# Reshaping an antibody Fv against a clostridial PTS subunit IIB

The target is subunit IIB of a PTS sugar transporter from Clostridia, or possibly one domain of it: MKIITVCGMGLGTSLMMKMNIESVLKKLGKSAQIDNVDLGSIKGVDADLIIASKEMETRLNSLKCPKIFINNLIDQSELEQKLRDFFKN

The starting binder is an antibody Fv: VH: EVKLVESGGGLVKPGGSLKLSCAASGFTLSDYFMSWIRQTPEKRLEWVATIGGIGSSAYYPDSVKGRFTISKDNARNTLYLQMSSLRSGDTALYYCTRLDNKTIGFSVWGQGTTVTVSS VL: DVLMTQTPLSLPVSLGDQASISCRSSQSLTDFGGIIDFEWYLQKPGQSPKLLIYKLSNRASGVPDRFSGSGSGTDFTLKISRVEAEDLGVYYCFQNYHLPPTFGSGTKLEIK

Predicted structure:
């Protein structure tokens, strides 16, 4: 499973987002390859899920890949709920 | 009131080990990224470790990777830094910090605990 | 690692002066939509560092509007429009754009 993150922030903040996703996936018994992609490179991306900051939503609406938008990138509770919902479907 | 209090610093010989504690109050530790940042005798600030919310994921710079372990005890609301194979370059004032969920900055700092590595 | 070089190392001022502190990074910190993981911290004598500016130019809670941050690429500046006694201490820039996150060398703001 491949997850792409788009946060609009630098690589240090993207690492914290990746750490948060990894932690939640482990809790849910799931694993994934997680890579960060900048907004300029997103159109060529092949992924099972895009996780991005809420502010990116209008920029990513045209992509067909499933998307989760997070208001607070390091808030583990928000991410957990949205990933639980994703895996139920 | 949000507060962080570090403890466990002291004098240790090169190659020794030490465990630092950071007692958190006024917030739930598992809701926040937490970090250790140290200040050297030359007053330089260095990032040492960051741990995610529930505490299953942690990251370190190469200078301490494999020697230091950051961990949380969420039931006690306490952050730890286990240090081993200590070197003279690890001598510093060690701060516990909380990342702010909105600004993503180190918005809460303790007063620090001093580690001195000396023969 | 990204080296963050601050100038000057020491900045003597009179109260009421404008002050300007530079921070230069060894790699570009500019990215995605102009949002930069760049911060300023103030450490007053005998205290822990405190967040002053986050995301390049946003003041942290309780920080007076005489503080302003700006910059792009590799060059960043903190300005204080009218220095007050409570502003004295050591200022550190910080980047969390490249791993590992790194602090600047520090600039001591002190009275002439």
């Amino acid at each position: 499973m491949k997850i792409i993150t788009v946060c609009g922030m630098g690589l240090g903040t993207s690492l914290m987002m990746k750490m948060n996703i990894e932690s939640v996936l482990k809790k849910l018994g799931k694993s994934a390859q997680i890579d960060n992609v900048d907004l300029g490179s997103i159109k060529g991306v092949d992924a099972d899920l895009i996780i991005a900051s809420k502010e990116m939503e209008t920029r990513l609406n045209s992509l067909k890949c499933p998307k989760i938008f997070i208001n607070n990138l390091i808030d583990q509770s928000e991410l957990e709920q949205k990933l639980r919902d994703f895996f139920k479907n | 009131e949000v507060k962080l209090v570090e403890s466990g610093g002291g004098l240790v010989k090169p190659g020794g080990s030490l465990k630092l504690s950071c007692a958190a109050s006024g917030f739930t530790l598992s809701d926040y990224f937490m970090s250790w940042i140290r200040q050297t005798p030359e007053k330089r600030l260095e990032w040492v470790a960051t741990i995610g919310g529930i505490g299953s994921s942690a990251y370190y710079p190469d200078s301490v990777k494999g020697r230091f372990t950051i961990s949380k005890d969420n039931a006690r609301n306490t952050l730890y830094l286990q240090m081993s194979s200590l070197r003279s370059g690890d001598t510093a004032l060690y701060y516990c910090t909380r990342l702010d969920n909105k600004t993503i900055g180190f918005s809460v700092w303790g007063q620090g605990t001093t580690v001195t590595v000396s023969s | 690692d990204v080296l963050m070089t601050q100038t000057p190392l020491s900045l003597p001022v009179s109260l009421g002066d404008q002050a300007s502190i530079s921070c230069r990074s060894s790699q570009s910190l500019t990215d995605f939509g102009g949002i930069i993981d760049f911060e300023w911290y103030l450490q007053k004598p005998g205290q822990s560092p405190k967040l002053l500016i986050y995301k390049l130019s946003n003041r942290a809670s309780g920080v007076p509007d005489r503080f302003s941050g700006s910059g792009s690429g590799t060059d960043f500046t903190l300005k204080i429009s009218r220095v007050e006694a409570e502003d004295l201490g050591v200022y550190y820039c910080f980047q969390n754009y490249h791993l590992p996150p790194t602090f600047g060398s520090g600039t001591k703001l002190e009275i002439k």

Numbering is sequential along each chain. Binder residues are labelled VH or VL, and unlabelled residues belong to the target. All structures and binding outcomes here come from prediction, not from experiment.

The site begins at a glycine-rich loop, Gly8 to Gly10, and continues along a helix bearing Leu11, Gly12, Thr13, Leu15, Met16, Met19 and Ser23. Beside it lie Asn72, Ile74 and Gln76. VL holds the loop and the start of the helix, partly through backbone hydrogen bonds, while VH covers the helix methionines and the neighbouring stretch. Each candidate is compared with the parent, the best design so far.

## 1. VL Leu99 to Val

The predicted effect of VL Leu99 to Val is unfavorable for binding. In the parent, this CDR-L3 leucine rests against Gly12 and Leu15. Valine is shorter and branches nearer the backbone, so it may fail to reach that surface, although the candidate has no reliable pose in which to check. The leucine stays.

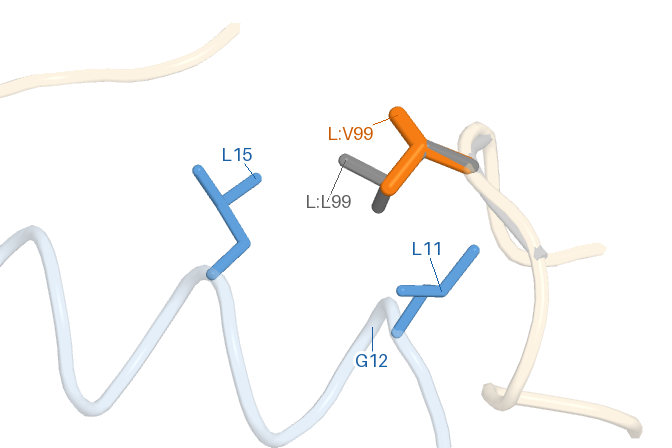
VL Leu99 to Val, overlaid on the parent's pose near Leu11, Gly12 and Leu15, with the old side chain gray, the new one orange and target residues blue. Only one of the repeated predictions is pictured each time, with dashes for its possible hydrogen bonds; only those that persist from model to model count as bonds in the text.

## 2. VL Asp37 to Arg and VL Tyr97 to Asp

Predicted binding deteriorates after VL Asp37 to Arg and VL Tyr97 to Asp. The parent's aspartate in CDR-L1 hydrogen-bonds to Thr13. Its tyrosine in CDR-L3 lies against Gly10 and makes backbone hydrogen bonds with Leu11 and Gly12. One replacement reverses a charge, and the other trades an aromatic ring for a carboxylate. Either could disturb the hold on the loop, but the pose is too uncertain to tell. Neither is kept.

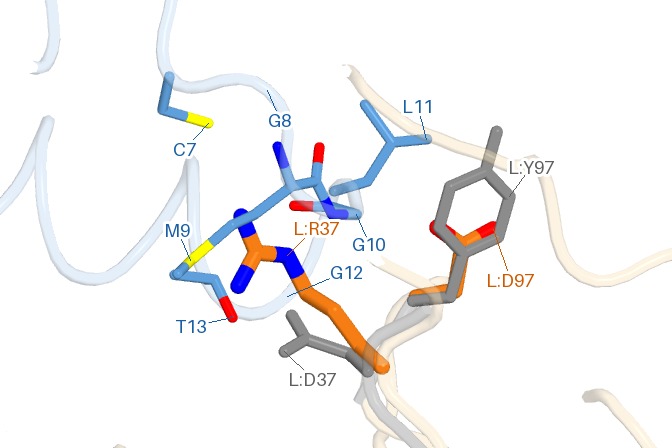
VL Asp37 to Arg and VL Tyr97 to Asp, overlaid on the parent's pose beside target residues Cys7 to Thr13.

## 3. VH Tyr59 to Phe and VL Leu99 to Phe

One would expect the candidate with VH Tyr59 to Phe and VL Leu99 to Phe to bind more weakly than the parent. Both original residues touch Leu15, and the CDR-H2 tyrosine also covers Met19. The first replacement removes only a hydroxyl, while the second brings a rigid ring to a spot near Gly12. Crowding is plausible, but the docking is unresolved and the two effects cannot be separated. The parent stands.

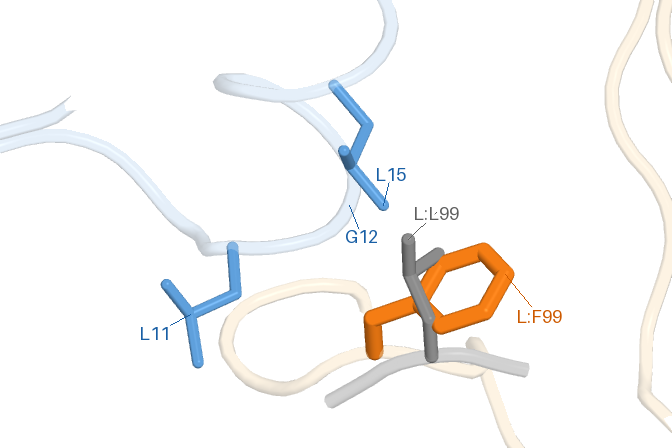
VL Leu99 to Phe, shown with Leu11, Gly12 and Leu15.

## 4. VL Asn96 to His and VL Leu99 to Met

The computed verdict on VL Asn96 to His with VL Leu99 to Met is reduced binding. The CDR-L3 asparagine sits against Gly12, and its backbone bonds to that of Gly12 and Thr13. Histidine adds bulk there, while methionine exchanges leucine's branched shape for a flexible chain. No dependable pose emerges, and both are dropped. Valine, phenylalanine and methionine at VL 99 all appear in weaker candidates, suggesting that greasiness alone is not enough, though only valine is tested by itself.

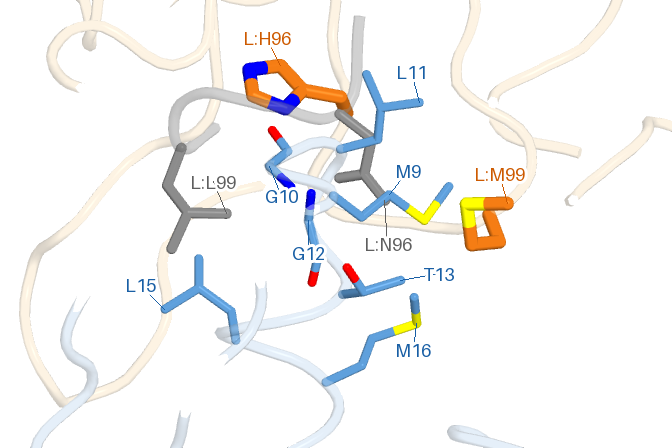
VL Asn96 to His and VL Leu99 to Met, shown with Gly12, Thr13, Leu15 and Met16.

## 5. VH Ile54 to Val

After VH Ile54 to Val, the predicted affinity is much higher. The CDR-H2 isoleucine leans on Gln76, whereas the valine makes a backbone hydrogen bond to Ser23. Elsewhere, VH Ile104 takes up a contact with Ile74 that VH Asn101 loses, and VL Tyr97 gains one with Met9 as VL Phe32 gives it up. Changes this widespread suggest that the Fv settles differently on the site, though they do not fully explain so large a gain from removing one carbon. This candidate becomes the parent.

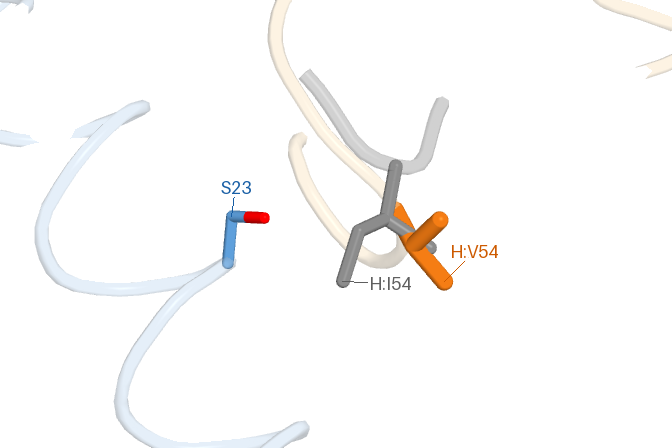
VH Ile54 to Val near Ser23, with the earlier binder overlaid on the candidate's pose.

## 6. VH Asn101 to Arg and VL Asp37 to Val

Together, VH Asn101 to Arg and VL Asp37 to Val are predicted to be strongly unfavorable for binding. In the current parent, the CDR-H3 asparagine touches Asp75, and the aspartate both contacts Met9 and hydrogen-bonds to Thr13. Arginine might seem a natural partner for Asp75, but no trustworthy pose supports a salt bridge. Valine's side chain cannot bond to Thr13, a possible cost that this pair does not isolate. Both are discarded.

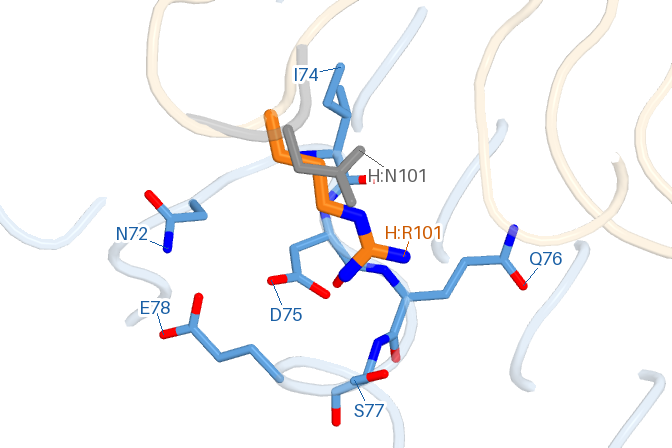
VH Asn101 to Arg, overlaid on the parent's pose near Asn72, Ile74, Asp75 and Gln76.

## 7. VH Val54 to Tyr and VH Leu99 to Ile

Modelled binding improves after VH Val54 to Tyr and VH Leu99 to Ile. Where valine offers a backbone bond to Ser23, tyrosine packs against Ser23, Val24, Lys27 and Gln76. It also hydrogen-bonds to Lys27 and Glu80 and makes a backbone bond to Gln76. A ring tipped with a hydroxyl suits such a patch, with nonpolar surface to cover and charged groups nearby.

In CDR-H3, the isoleucine keeps leucine's contact with Met16 but loses Ile74. VH Tyr59 picks up Met19 as VH Ser56 leaves it, and VH Ser57 loses a bond to Glu22. The tyrosine's contacts are suggestive, but the gain belongs to the pair, and both are carried forward.

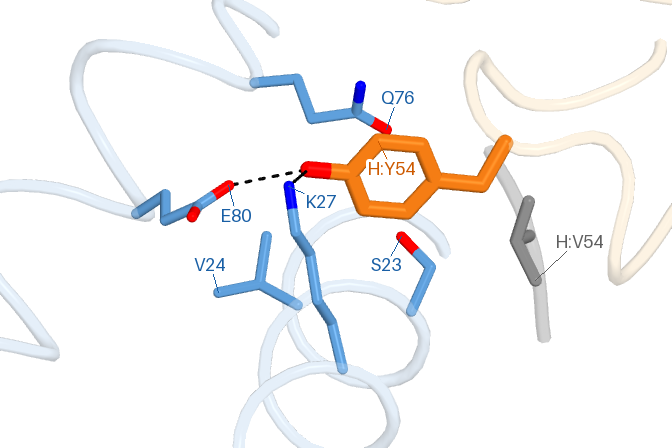
VH Val54 to Tyr, shown with Ser23, Val24, Lys27, Gln76 and Glu80.

## 8. VH Tyr59 to Glu

The VH Tyr59 to Glu candidate is expected to bind far more weakly than the parent. Glutamate still touches Leu15 and Met19, but it sets a charge against nonpolar side chains, probably at the cost of shedding water without finding a partner. VH Ser57 gains contact with Met19 and a bond to Glu22, while VH Asn101 loses Asp75 and VH Ile104 loses Met9. Touching the same residues need not mean suiting them, and the tyrosine is retained.

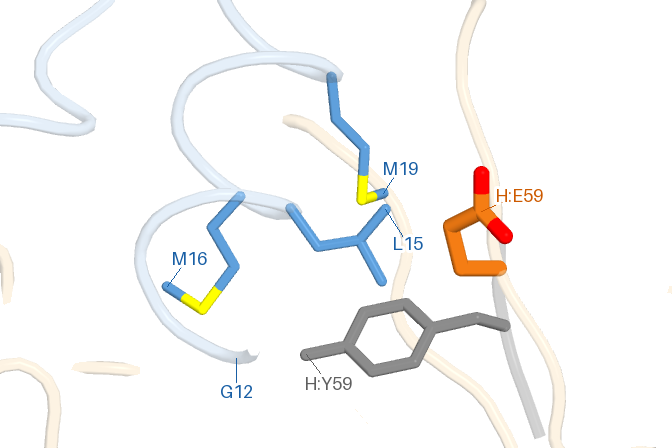
VH Tyr59 to Glu, shown with Gly12, Leu15, Met16 and Met19.

## 9. VH Asn101 to Tyr and VH Ile104 to Leu

For VH Asn101 to Tyr with VH Ile104 to Leu, the predicted verdict is reduced binding. The tyrosine extends its reach from Asp75 to Asn72 and Ile74, and VH Ser57 gains Met19. However, the parent's CDR-H3 isoleucine nestles among Met9, Met16, Leu73 and Ile74, and leucine keeps only Met9 and Ile74. Isoleucine's branching may fit this hydrophobic cluster better, although the tyrosine could also be responsible. The parent is unchanged.

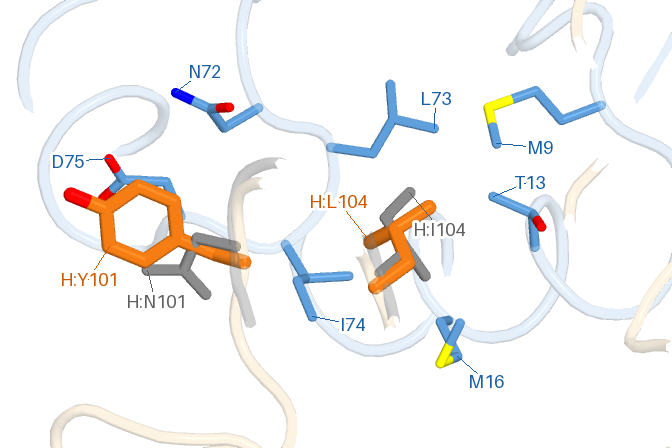
VH Asn101 to Tyr and VH Ile104 to Leu, shown with Met9, Met16 and target residues Asn72 to Asp75.

## 10. VH Gly53 to Arg

With VH Gly53 to Arg, the computed affinity is much lower. This CDR-H2 glycine only grazes Gln76, but slight contact does not imply spare room. Arginine may crowd the target or restrict a backbone shape needed by the adjacent VH Tyr54. Since the candidate cannot be placed with confidence, both ideas remain conjecture. Glycine stays.

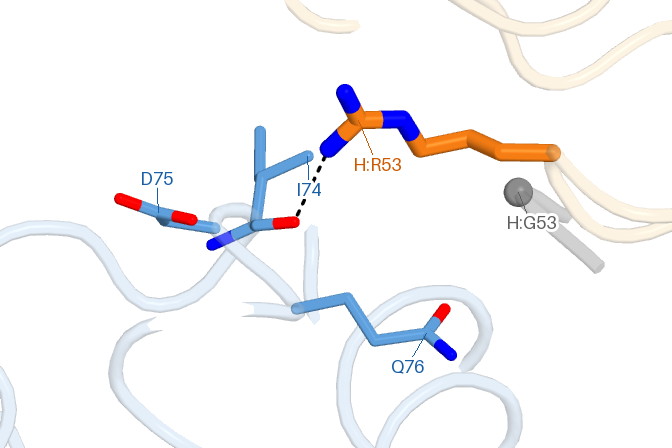
VH Gly53 to Arg, shown with Ile74, Asp75 and Gln76.

## 11. VL Gly33 to Thr and VL Asn96 to Tyr

The modelled effect of VL Gly33 to Thr with VL Asn96 to Tyr is unfavorable for binding. The CDR-L1 glycine brushes Gly8 and Arg59, and threonine makes firmer contact with Gly8. The tyrosine preserves the backbone bond to Gly12 but loses asparagine's packing there. Meanwhile VH Ile104, VL Ile35 and VL Asp37 all lose Met9. Added bulk at either position may loosen the fit around this methionine, and neither replacement is adopted.

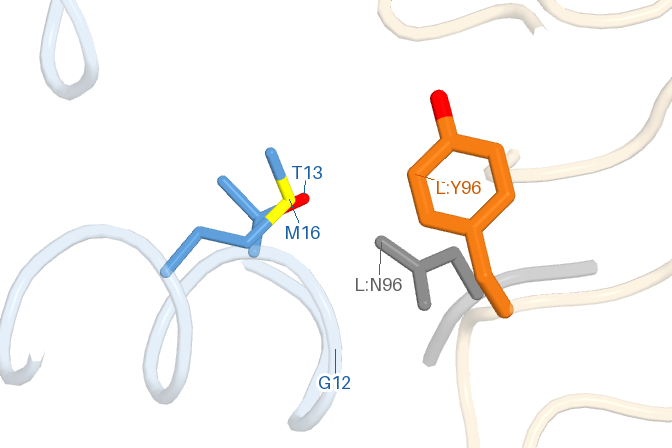
VL Asn96 to Tyr, shown with Gly12, Thr13 and Met16.

## 12. VL Asp31 to Pro

Binding is predicted to improve after VL Asp31 to Pro. The CDR-L1 aspartate hardly reaches Gly8, whereas proline packs against Met9. Nearby, VL Ile35 gains a backbone hydrogen bond with the backbone of Gly8. Proline removes a charge, offers a nonpolar ring and restricts the chain, so it may hold CDR-L1 in a shape that matches the target loop. This candidate is the new parent.

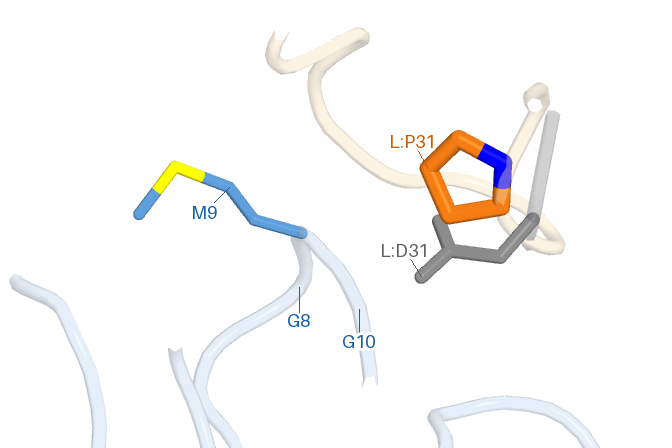
VL Asp31 to Pro, shown with Gly8, Met9 and Gly10.

## 13. VH Tyr59 to Glu

On the proline-bearing parent, one would expect VH Tyr59 to Glu to bind the target far more weakly. As in candidate 8, glutamate remains against Leu15 and Met19, and VH Ser57 gains Met19. Both VH Ile104 and VL Pro31 lose Met9. The same result in two backgrounds strengthens the inference that this patch disfavors a carboxylate. Tyrosine remains.

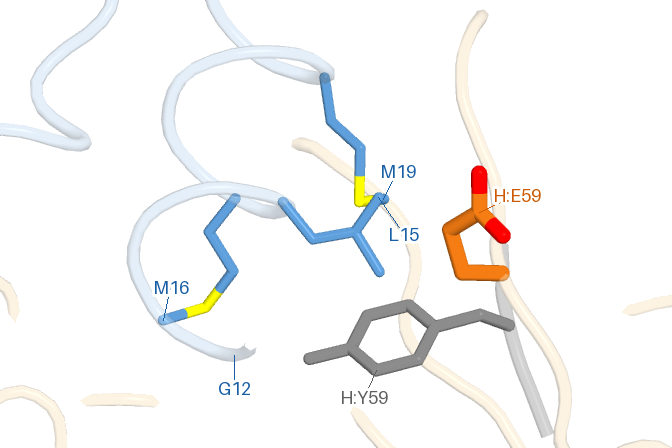
VH Tyr59 to Glu, shown with Gly12, Leu15, Met16 and Met19.

## 14. VH Asn101 to Ser and VL Asn96 to Gln

The computed verdict on VH Asn101 to Ser with VL Asn96 to Gln is sharply reduced binding. Serine touches Asn72 in place of Asp75. Glutamine, one carbon longer than asparagine, keeps the backbone bond to Gly12 but no longer packs against it. VH Ile99 loses Met16, and VH Ile104 loses both Met9 and Met16. These conservative-looking replacements seem, between them, to unseat the hydrophobic centre of the interface. Neither is kept.

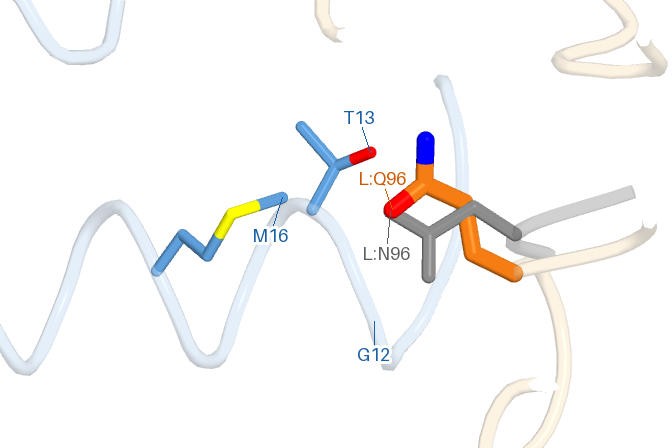
VL Asn96 to Gln, shown with Gly12, Thr13 and Met16.

## 15. VH Ser107 to Asp

After VH Ser107 to Asp, the predicted affinity is about the same. Neither residue at this CDR-H3 position makes a lasting contact with the target, which probably explains why a charge is tolerated. VL Pro31 loses its contact with Met9 without a clear penalty, so that contact alone seems not to be decisive. With no advantage shown, the parent keeps serine.

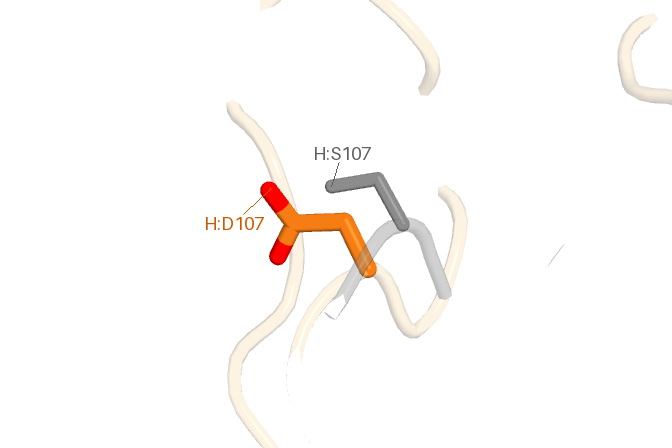
VH Ser107 to Asp, with no target residue near enough to be drawn.

## 16. VL Asn96 to Leu

The predicted effect of VL Asn96 to Leu is strongly unfavorable for binding. Leucine retains both the backbone bond and the packing at Gly12, and even reaches Met16. VH Ser57 gains Met19, but VH Ile104 and VL Pro31 lose Met9. The local contacts do not explain the drop. Histidine, tyrosine, glutamine and leucine are all bulkier than asparagine, so space here may be tight, although only leucine is tested alone. Asparagine is retained.

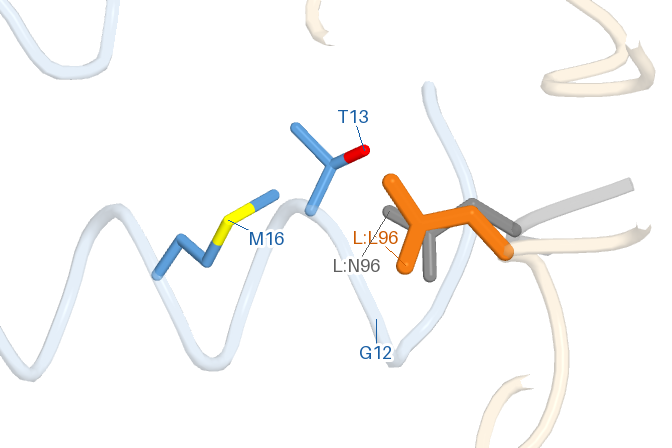
VL Asn96 to Leu, shown with Gly12, Thr13 and Met16.

## The resulting design and what the target wants

The best design overall is candidate 12: VH: EVKLVESGGGLVKPGGSLKLSCAASGFTLSDYFMSWIRQTPEKRLEWVATIGGYGSSAYYPDSVKGRFTISKDNARNTLYLQMSSLRSGDTALYYCTRIDNKTIGFSVWGQGTTVTVSS VL: DVLMTQTPLSLPVSLGDQASISCRSSQSLTPFGGIIDFEWYLQKPGQSPKLLIYKLSNRASGVPDRFSGSGSGTDFTLKISRVEAEDLGVYYCFQNYHLPPTFGSGTKLEIK

It differs from the start by VH Ile54 to Tyr (by way of valine), VH Leu99 to Ile and VL Asp31 to Pro. It is predicted to bind far better than the starting Fv, and its interface is modelled with confidence.

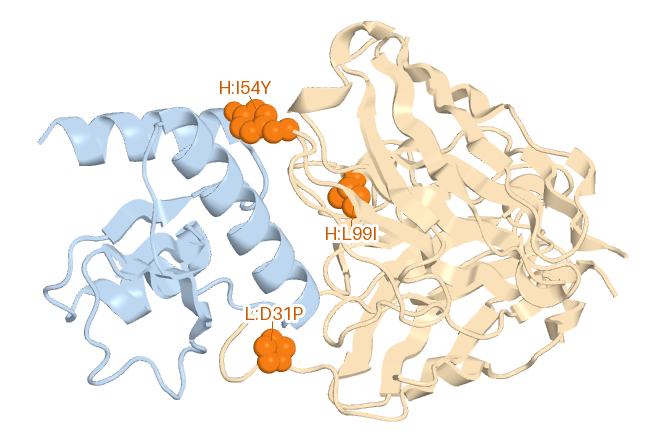
The whole final complex, with the target pale blue, the binder pale orange and side chains that differ from the start as orange spheres.

The predictions favor a nonpolar centre over Met9, Leu15, Met16, Met19 and Ile74, supplied by aromatic VH Phe33 and VH Tyr59 and branched VH Ile99, VH Ile104 and VL Leu99. At one edge, they favor a ring with a hydroxyl, VH Tyr54, lying among Val24, Lys27 and Gln76 and bonding to Glu80. Beside it, VH Gly53 stays small, and VH Asn101 remains against Asp75.

At the glycine-rich loop, the predictions favor a close backbone fit: VL Ile35 bonds to Gly8, VL Tyr97 to Leu11 and a compact, polar VL Asn96 to Gly12. VL Asp37 supplies a hydrogen bond to Thr13, and VL Pro31 offers a rigid, nonpolar neighbour for Met9.

They argue against a carboxylate at VH 59, arginine at VH 53, a shorter side chain at VL 99 and a bulkier or greasier one at VL 96. Replacing VL Asp37, VL Tyr97, VH Asn101 or VH Ile104 also looks risky, though that evidence comes only from paired replacements.